Interviewer: The target is a DUF7683 domain-containing protein from Streptomyces: MRFAISRFPKDEDFLESSIDVTSVGADAFSDLVGIPPTELIGDVPLTREHAERILQLTGITLDLEKYDYFLDPTAD

The starting binder is a nanobody: EVQLVESGGGLVKPGGSLRLSCAASGFTISSYAMAWFRQAPGKEREFVSAIWLSGYTLYADSVKGRFTISRDNAKNSLYLQMNSLRAEDTAVYYCAAGGGRHRIYLESSVDVWGQGTLVTVSS

This is the structural model for those sequences.
Amino acid sequence: MRFAISRFPKDEDFLESSIDVTSVGADAFSDLVGIPPTELIGDVPLTREHAERILQLTGITLDLEKYDYFLDPTAD
Amino acid sequence: EVQLVESGGGLVKPGGSLRLSCAASGFTISSYAMAWFRQAPGKEREFVSAIWLSGYTLYADSVKGRFTISRDNAKNSLYLQMNSLRAEDTAVYYCAAGGGRHRIYLESSVDVWGQGTLVTVSS
């Protein structure tokens, strides 16, 4: 299972960037978003409540004033 | 033909409850992000709630704690349980589906709209 964090400018209708975060592991993301690892099969929006933990896990600072972010799980 | 049909709207007193249903045909909702929107008279249509394929849910601040979105893939249906209703919840409620876009809370991401069901909250 691979994972990426994708970001979308709030004022644009396109994906700006996607950062591979597979090294974090499914269990940590499962705990973060409250969804069993086997059900992490689709996009999950990342919100203010996730921001601190995402920074700890990935080093990514969420700029939620300018961007929408999603956790995108994909198959290998 | 793909279609979403809402039902369950009606007149209810403040503090009351309603459950909205949205039946899909022509496609399977299990492959789509699903959402509810609403439009009050004279206002822009606004996001209410969404549920993604993973089961993750999101709510507008104005309804959080009072409304619950759910889906039943076996019945190909989306639901909105509305509790503690207020006058400001009066609106036409629309079911929405999006297959190719992350941000189902944006109208531009919606691929399929329902026709709407009216909810009136009045004493």

How does it sit?

Designer: Every structure and outcome here is a computed prediction, untested by experiment. Numbering runs sequentially along each chain. In the binder's CDR2 loop, Trp52 rests against target Asp43, Pro45 and Phe70, while Tyr56 lies on a largely hydrophobic patch. In CDR3, His102, Arg103 and Tyr105 gather around target Phe70 and nearby aspartates.

Interviewer: True or false: with Ser108→Phe, the nanobody binds less well than its parent sequence.

Designer: False; predicted binding is about the same. The CDR3 serine only grazes target Asp13. Phenylalanine makes fuller contact, but an acidic side chain probably offers a hydrophobic ring little. Ser108 stays.

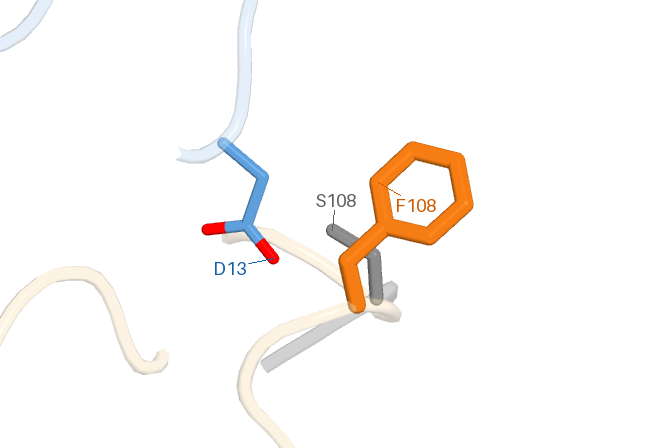
Ser108→Phe beside target Asp13, with the old side chain gray, the new one orange and target residues blue. Dashes in these pictures mark polar contacts in a single prediction; some don't hold up in repeat predictions, and the text doesn't count them.

Interviewer: Give me a call on His102→Lys: keep, cut, or indifferent?

Designer: Keep; predicted binding improves. Histidine hydrogen-bonds to target Asp43 and Asp72. Lysine forms salt bridges with both and still lies against target Phe8 and Phe70. Its full positive charge likely suits the acidic pair better than a mostly neutral ring. This candidate becomes the parent sequence.

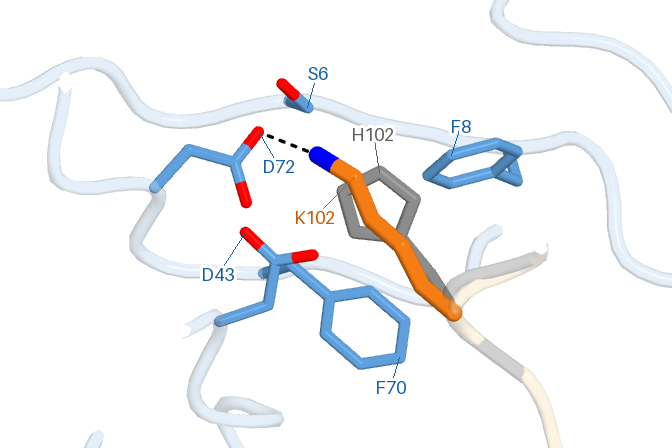
His102→Lys among target Phe8, Asp43, Phe70 and Asp72.

Interviewer: Verdict on Tyr56→His?

Designer: Strongly detrimental, by prediction. Tyrosine covers target Val33, Ile35, Val44, Pro45 and His50. The histidine candidate has no reliable bound arrangement, so I can only infer that a smaller, more polar ring serves this patch poorly.

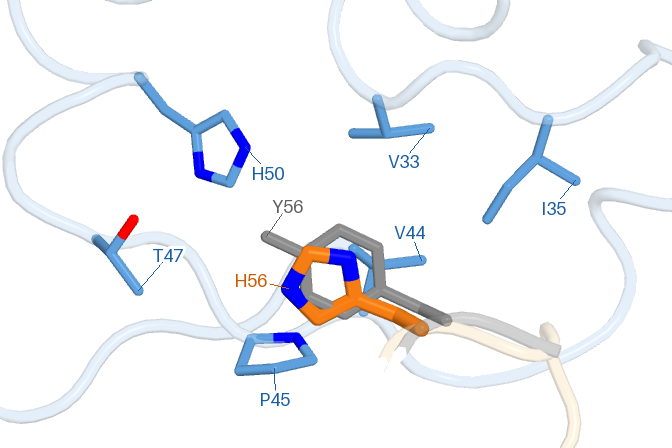
Tyr56→His with target Val33, Ile35, Val44, Pro45 and His50.

Interviewer: True or false: Trp52→Leu weakens binding.

Designer: True, it is predicted to bind far less well. Tryptophan lies against target Pro45 and Phe70, and with leucine the binder cannot be placed with confidence. Proline and phenylalanine both pair well with aromatic faces, which leucine lacks.

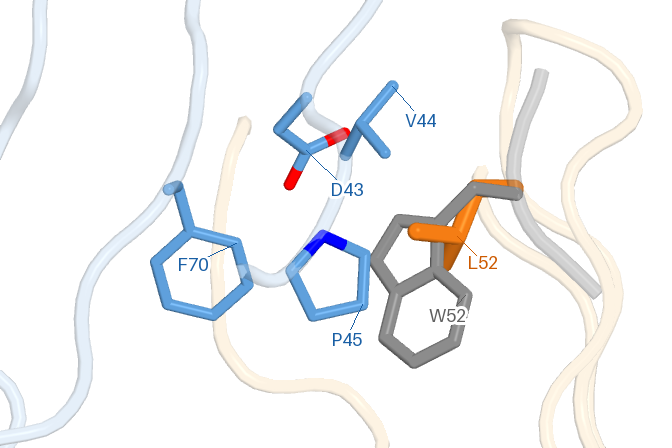
Trp52→Leu near target Asp43, Pro45 and Phe70.

Interviewer: Keep, cut, or indifferent on Trp52→Asp?

Designer: Cut; computed binding worsens greatly, and no dependable pose emerges. Aspartate removes the ring that meets target Pro45 and Phe70, and its charge may be repelled by target Asp43.

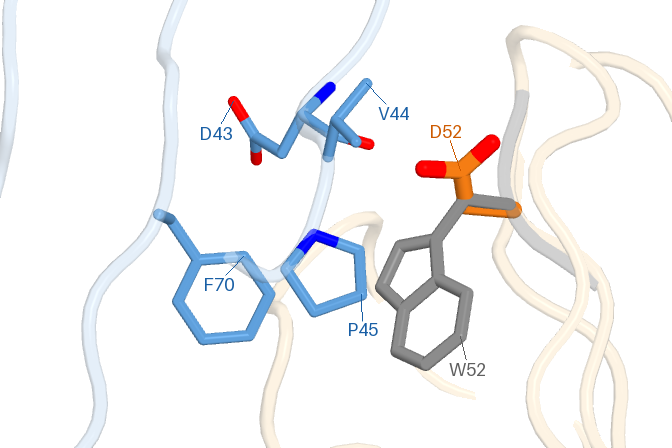
Trp52→Asp laid onto the parent's pose, with target Asp43, Pro45 and Phe70.

Interviewer: Your verdict on Leu53→Thr?

Designer: Beneficial in the prediction. Leucine hardly reaches target Gly42, whereas threonine hydrogen-bonds to the backbone of target Asp43. Binder Ser54 gains a bond to that backbone too, and binder Tyr56 one to target Glu49, suggesting that the loop settles more snugly. Thr53 joins the parent sequence.

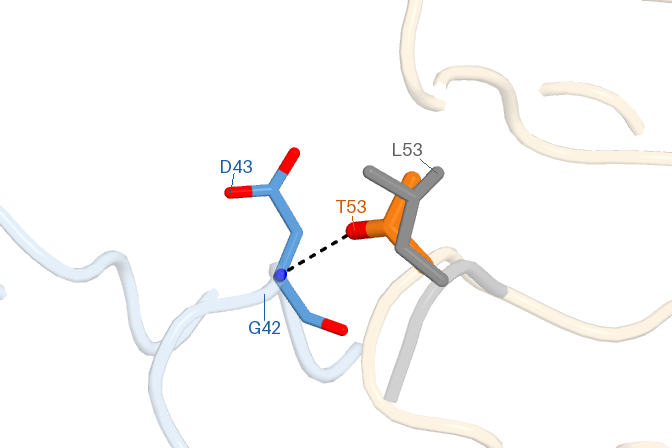
Leu53→Thr beside target Gly42 and Asp43.

Interviewer: True or false: with Ser54→Gln, the binder no longer holds the target as well.

Designer: True; modelled binding falls sharply. Serine touches target Gly42 and bonds to the Asp43 backbone. Glutamine does both and also reaches target Ile35 and Val44, but binder Thr53 loses its backbone bond. The extra bulk may shift the loop, costing more than the new contacts return.

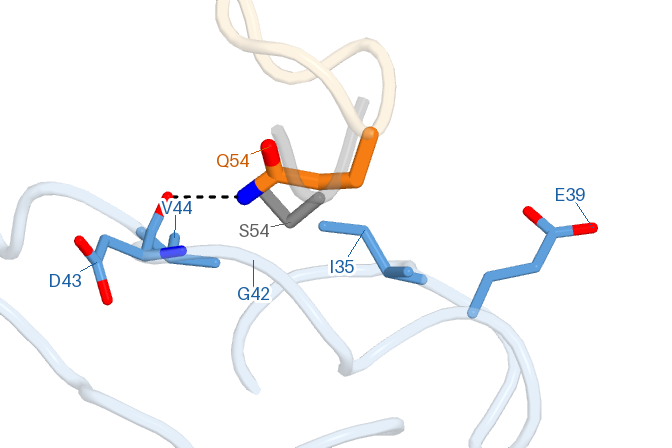
Ser54→Gln with target Ile35, Gly42, Asp43 and Val44.

Interviewer: What's your call on Tyr56→Ile?

Designer: Cut; expected binding is much worse. In this parent sequence, tyrosine spans the hydrophobic patch and hydrogen-bonds to target Glu49 and His50. Isoleucine touches only target Ile35 and Pro45 and makes neither bond, so hydrophobicity alone appears insufficient.

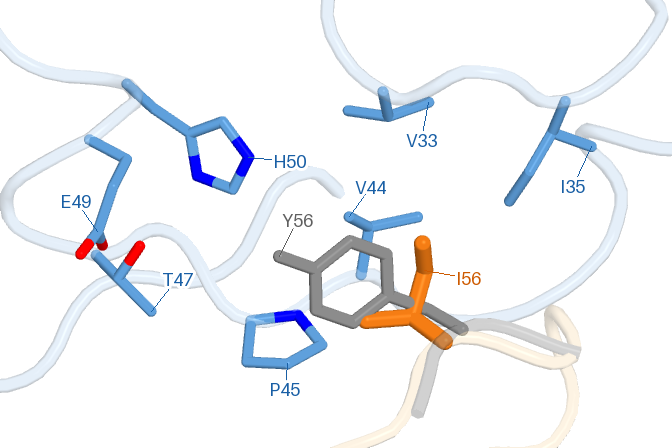
Tyr56→Ile with target Ile35, Pro45, Glu49 and His50.

Interviewer: Verdict on Tyr56→Asn?

Designer: Predicted to be highly detrimental, with no trustworthy placement on the target. Asparagine can form hydrogen bonds, but it is probably too short and polar to cover target Val33, Ile35 and Val44 while reaching Glu49 and His50, as tyrosine does.

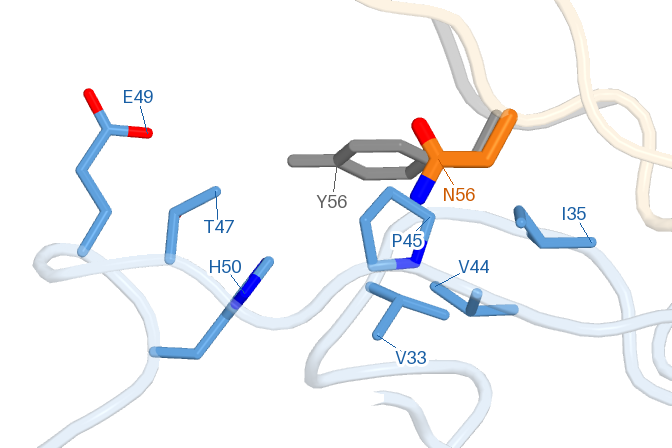
Tyr56→Asn with target Val33, Ile35, Val44, Glu49 and His50.

Interviewer: True or false: the Ser54→Leu candidate binds less well than the parent sequence.

Designer: True, and by a wide predicted margin. Its position on the target is uncertain. Serine fits against target Gly42 and the Asp43 backbone, where a branched hydrophobic side chain plausibly lacks room.

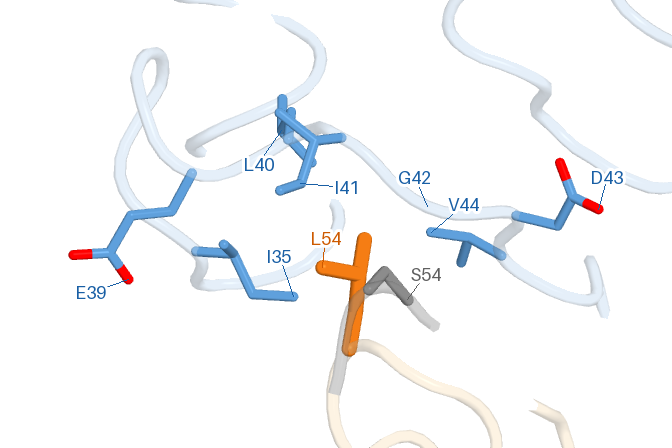
Ser54→Leu near target Ile35, Gly42, Asp43 and Val44.

Interviewer: Give me a call on Trp52→Phe.

Designer: Keep; computed binding improves. Phenylalanine gives up tryptophan's contact with target Asp43 but retains Pro45 and Phe70, and binder Leu58 now meets that proline too. Given the leucine and aspartate results, the position seems to need an aromatic ring, and the smaller one may let its neighbours close in. Phe52 is carried forward.

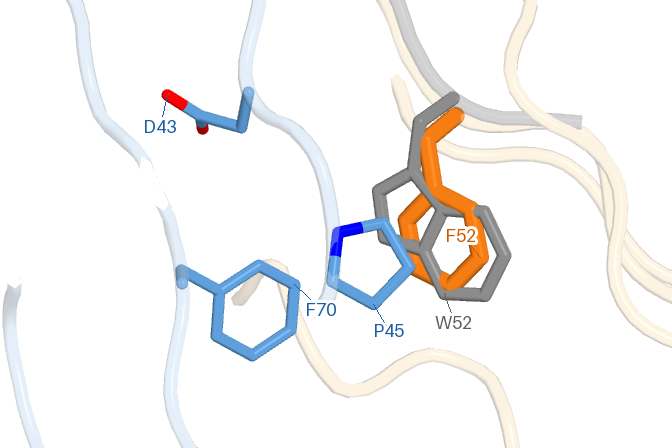
Trp52→Phe with target Asp43, Pro45 and Phe70.

Interviewer: And the verdict on Leu106→Tyr?

Designer: Beneficial, as modelled. This CDR3 leucine has no consistent contact with the target. Tyrosine rests against target Asp68 and hydrogen-bonds to it, likely helping because its long ring delivers a hydroxyl to an acidic partner. The replacement enters the parent sequence.

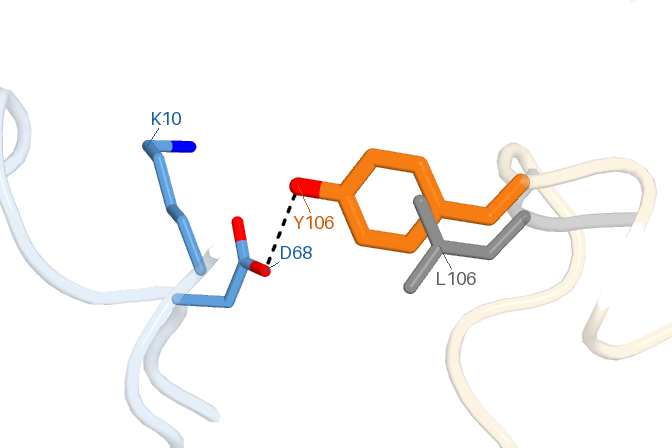
Leu106→Tyr beside target Lys10 and Asp68.

Interviewer: True or false: Thr53→Leu, restoring the starting residue, weakens binding.

Designer: True; predicted binding drops steeply. The hydrogen bond to the target's Asp43 backbone disappears, and leucine again merely brushes Gly42. That supports the idea that threonine earns its place through this bond, and Thr53 stays.

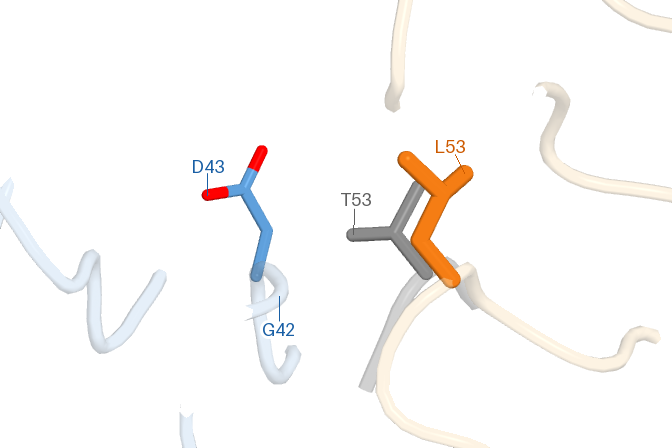
Thr53→Leu beside target Gly42 and Asp43.

Interviewer: Ser54→Phe: keep, cut, or indifferent?

Designer: Cut; modelled binding is far worse. The ring touches target Gly42, Asp43 and Val44, but binder positions 53 and 54 both lose their backbone bonds. Binder Phe52 also leaves target Phe70, and binder Tyr56 leaves target Val33. In CDR3, Arg103 gains a salt bridge to target Asp13 and Tyr105 meets target Phe70, apparently too little to offset a disturbed CDR2.

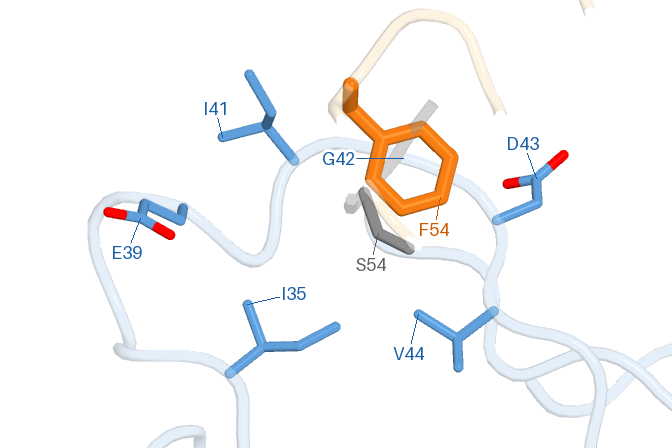
Ser54→Phe with target Gly42, Asp43 and Val44.

Interviewer: Verdict on Ser54→Tyr?

Designer: Severely detrimental in the prediction, without a credible pose to inspect. Tyrosine has a hydroxyl, as serine does, but presumably holds it too far out to preserve the close fit against the target's Asp43 backbone.

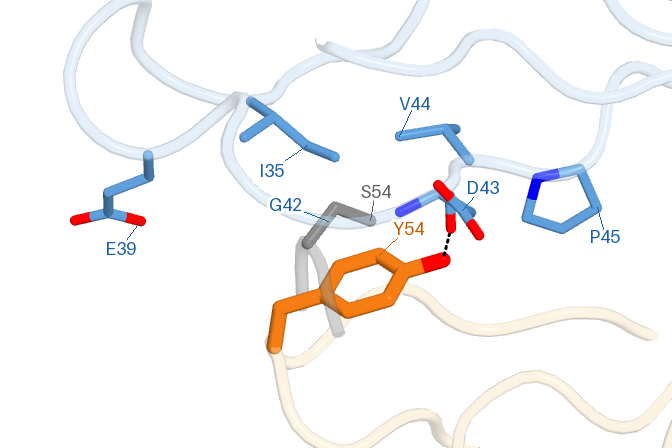
Ser54→Tyr near target Gly42, Asp43, Val44 and Pro45.

Interviewer: True or false: with Ser54→Glu, binding falls below that of the parent sequence.

Designer: True, it is expected to fall far below, and the bound geometry is unresolved. Glutamate may crowd serine's spot by target Gly42 while bringing negative charge near target Glu39 and Asp43. Since the uncharged replacements also fare badly, size is the likelier common cause.

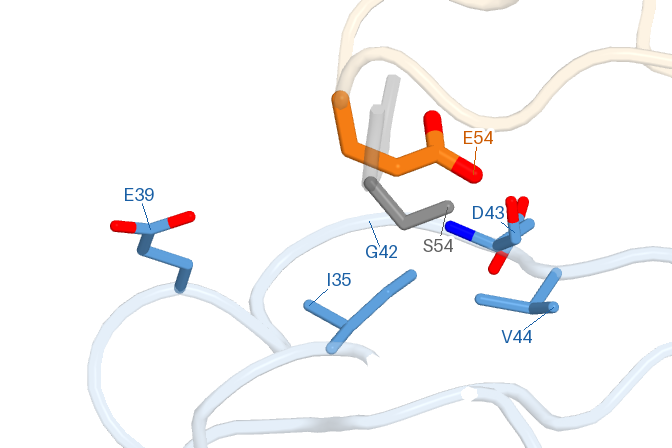
Ser54→Glu near target Glu39, Gly42 and Asp43.

Interviewer: Your call on Arg103→His?

Designer: Cut; predicted binding worsens greatly. Both side chains contact target Phe8, Asp68 and Phe70, but only arginine forms a salt bridge with Asp68 and hydrogen-bonds to the target backbone at Pro9 and Glu12. Binder Tyr105 picks up contact with target Phe70, yet arginine's reach and charge seem to matter much more.

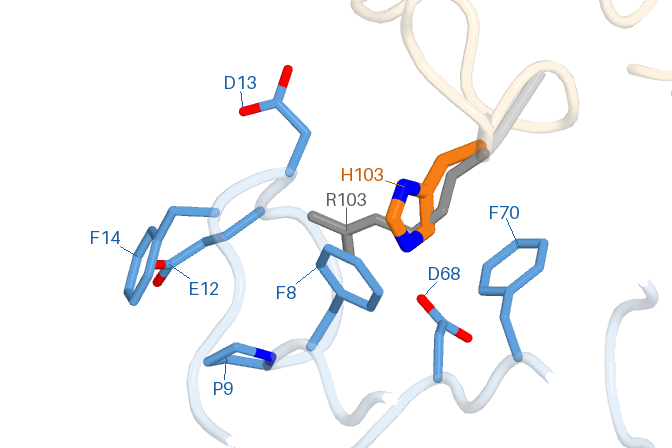
Arg103→His among target Phe8, Pro9, Glu12, Asp68 and Phe70.

Interviewer: Which design comes out best overall?

Designer: The one combining Trp52→Phe, Leu53→Thr, His102→Lys and Leu106→Tyr. It is predicted to bind far better than the start, with a confidently modelled interface.

Its sequence is: EVQLVESGGGLVKPGGSLRLSCAASGFTISSYAMAWFRQAPGKEREFVSAIFTSGYTLYADSVKGRFTISRDNAKNSLYLQMNSLRAEDTAVYYCAAGGGRKRIYYESSVDVWGQGTLVTVSS

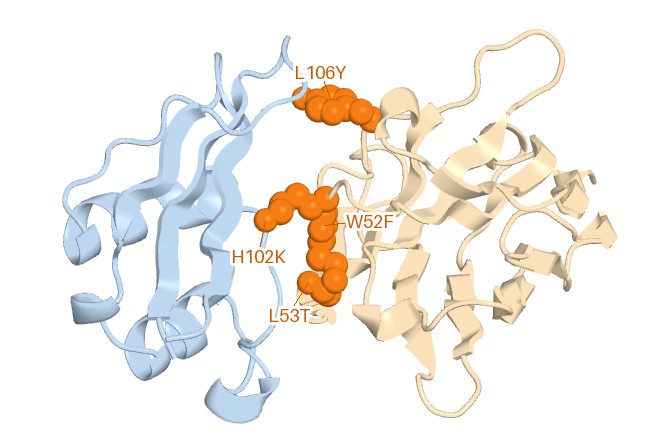
The whole final complex, with the target pale blue, the binder pale orange and side chains that differ from the start as orange spheres.

Interviewer: So what does this target want from a binder?

Designer: In CDR2, the predictions favor aromatic rings flanking two small polar residues. Phenylalanine at 52 meets target Pro45 and Phe70. Tyrosine at 56 covers the hydrophobic patch and bonds to target Glu49 and His50. Between them, threonine at 53 and serine at 54 hold the target's Asp43 backbone.

In CDR3, they favor positive charges and hydrogen-bond donors facing the target's aspartates: lysine at 102 for Asp43 and Asp72, and arginine at 103 and tyrosine at 106 for Asp68. Binder Arg101 and Tyr105 also engage target aspartates, though no candidate probes their worth.

The predictions argue against a nonaromatic residue at 52, leucine at 53, bulky side chains at 54, smaller substitutes for tyrosine at 56 and histidine at 103. Added contact appears to be a poor trade when it costs the hydrogen bonds to the target's backbone.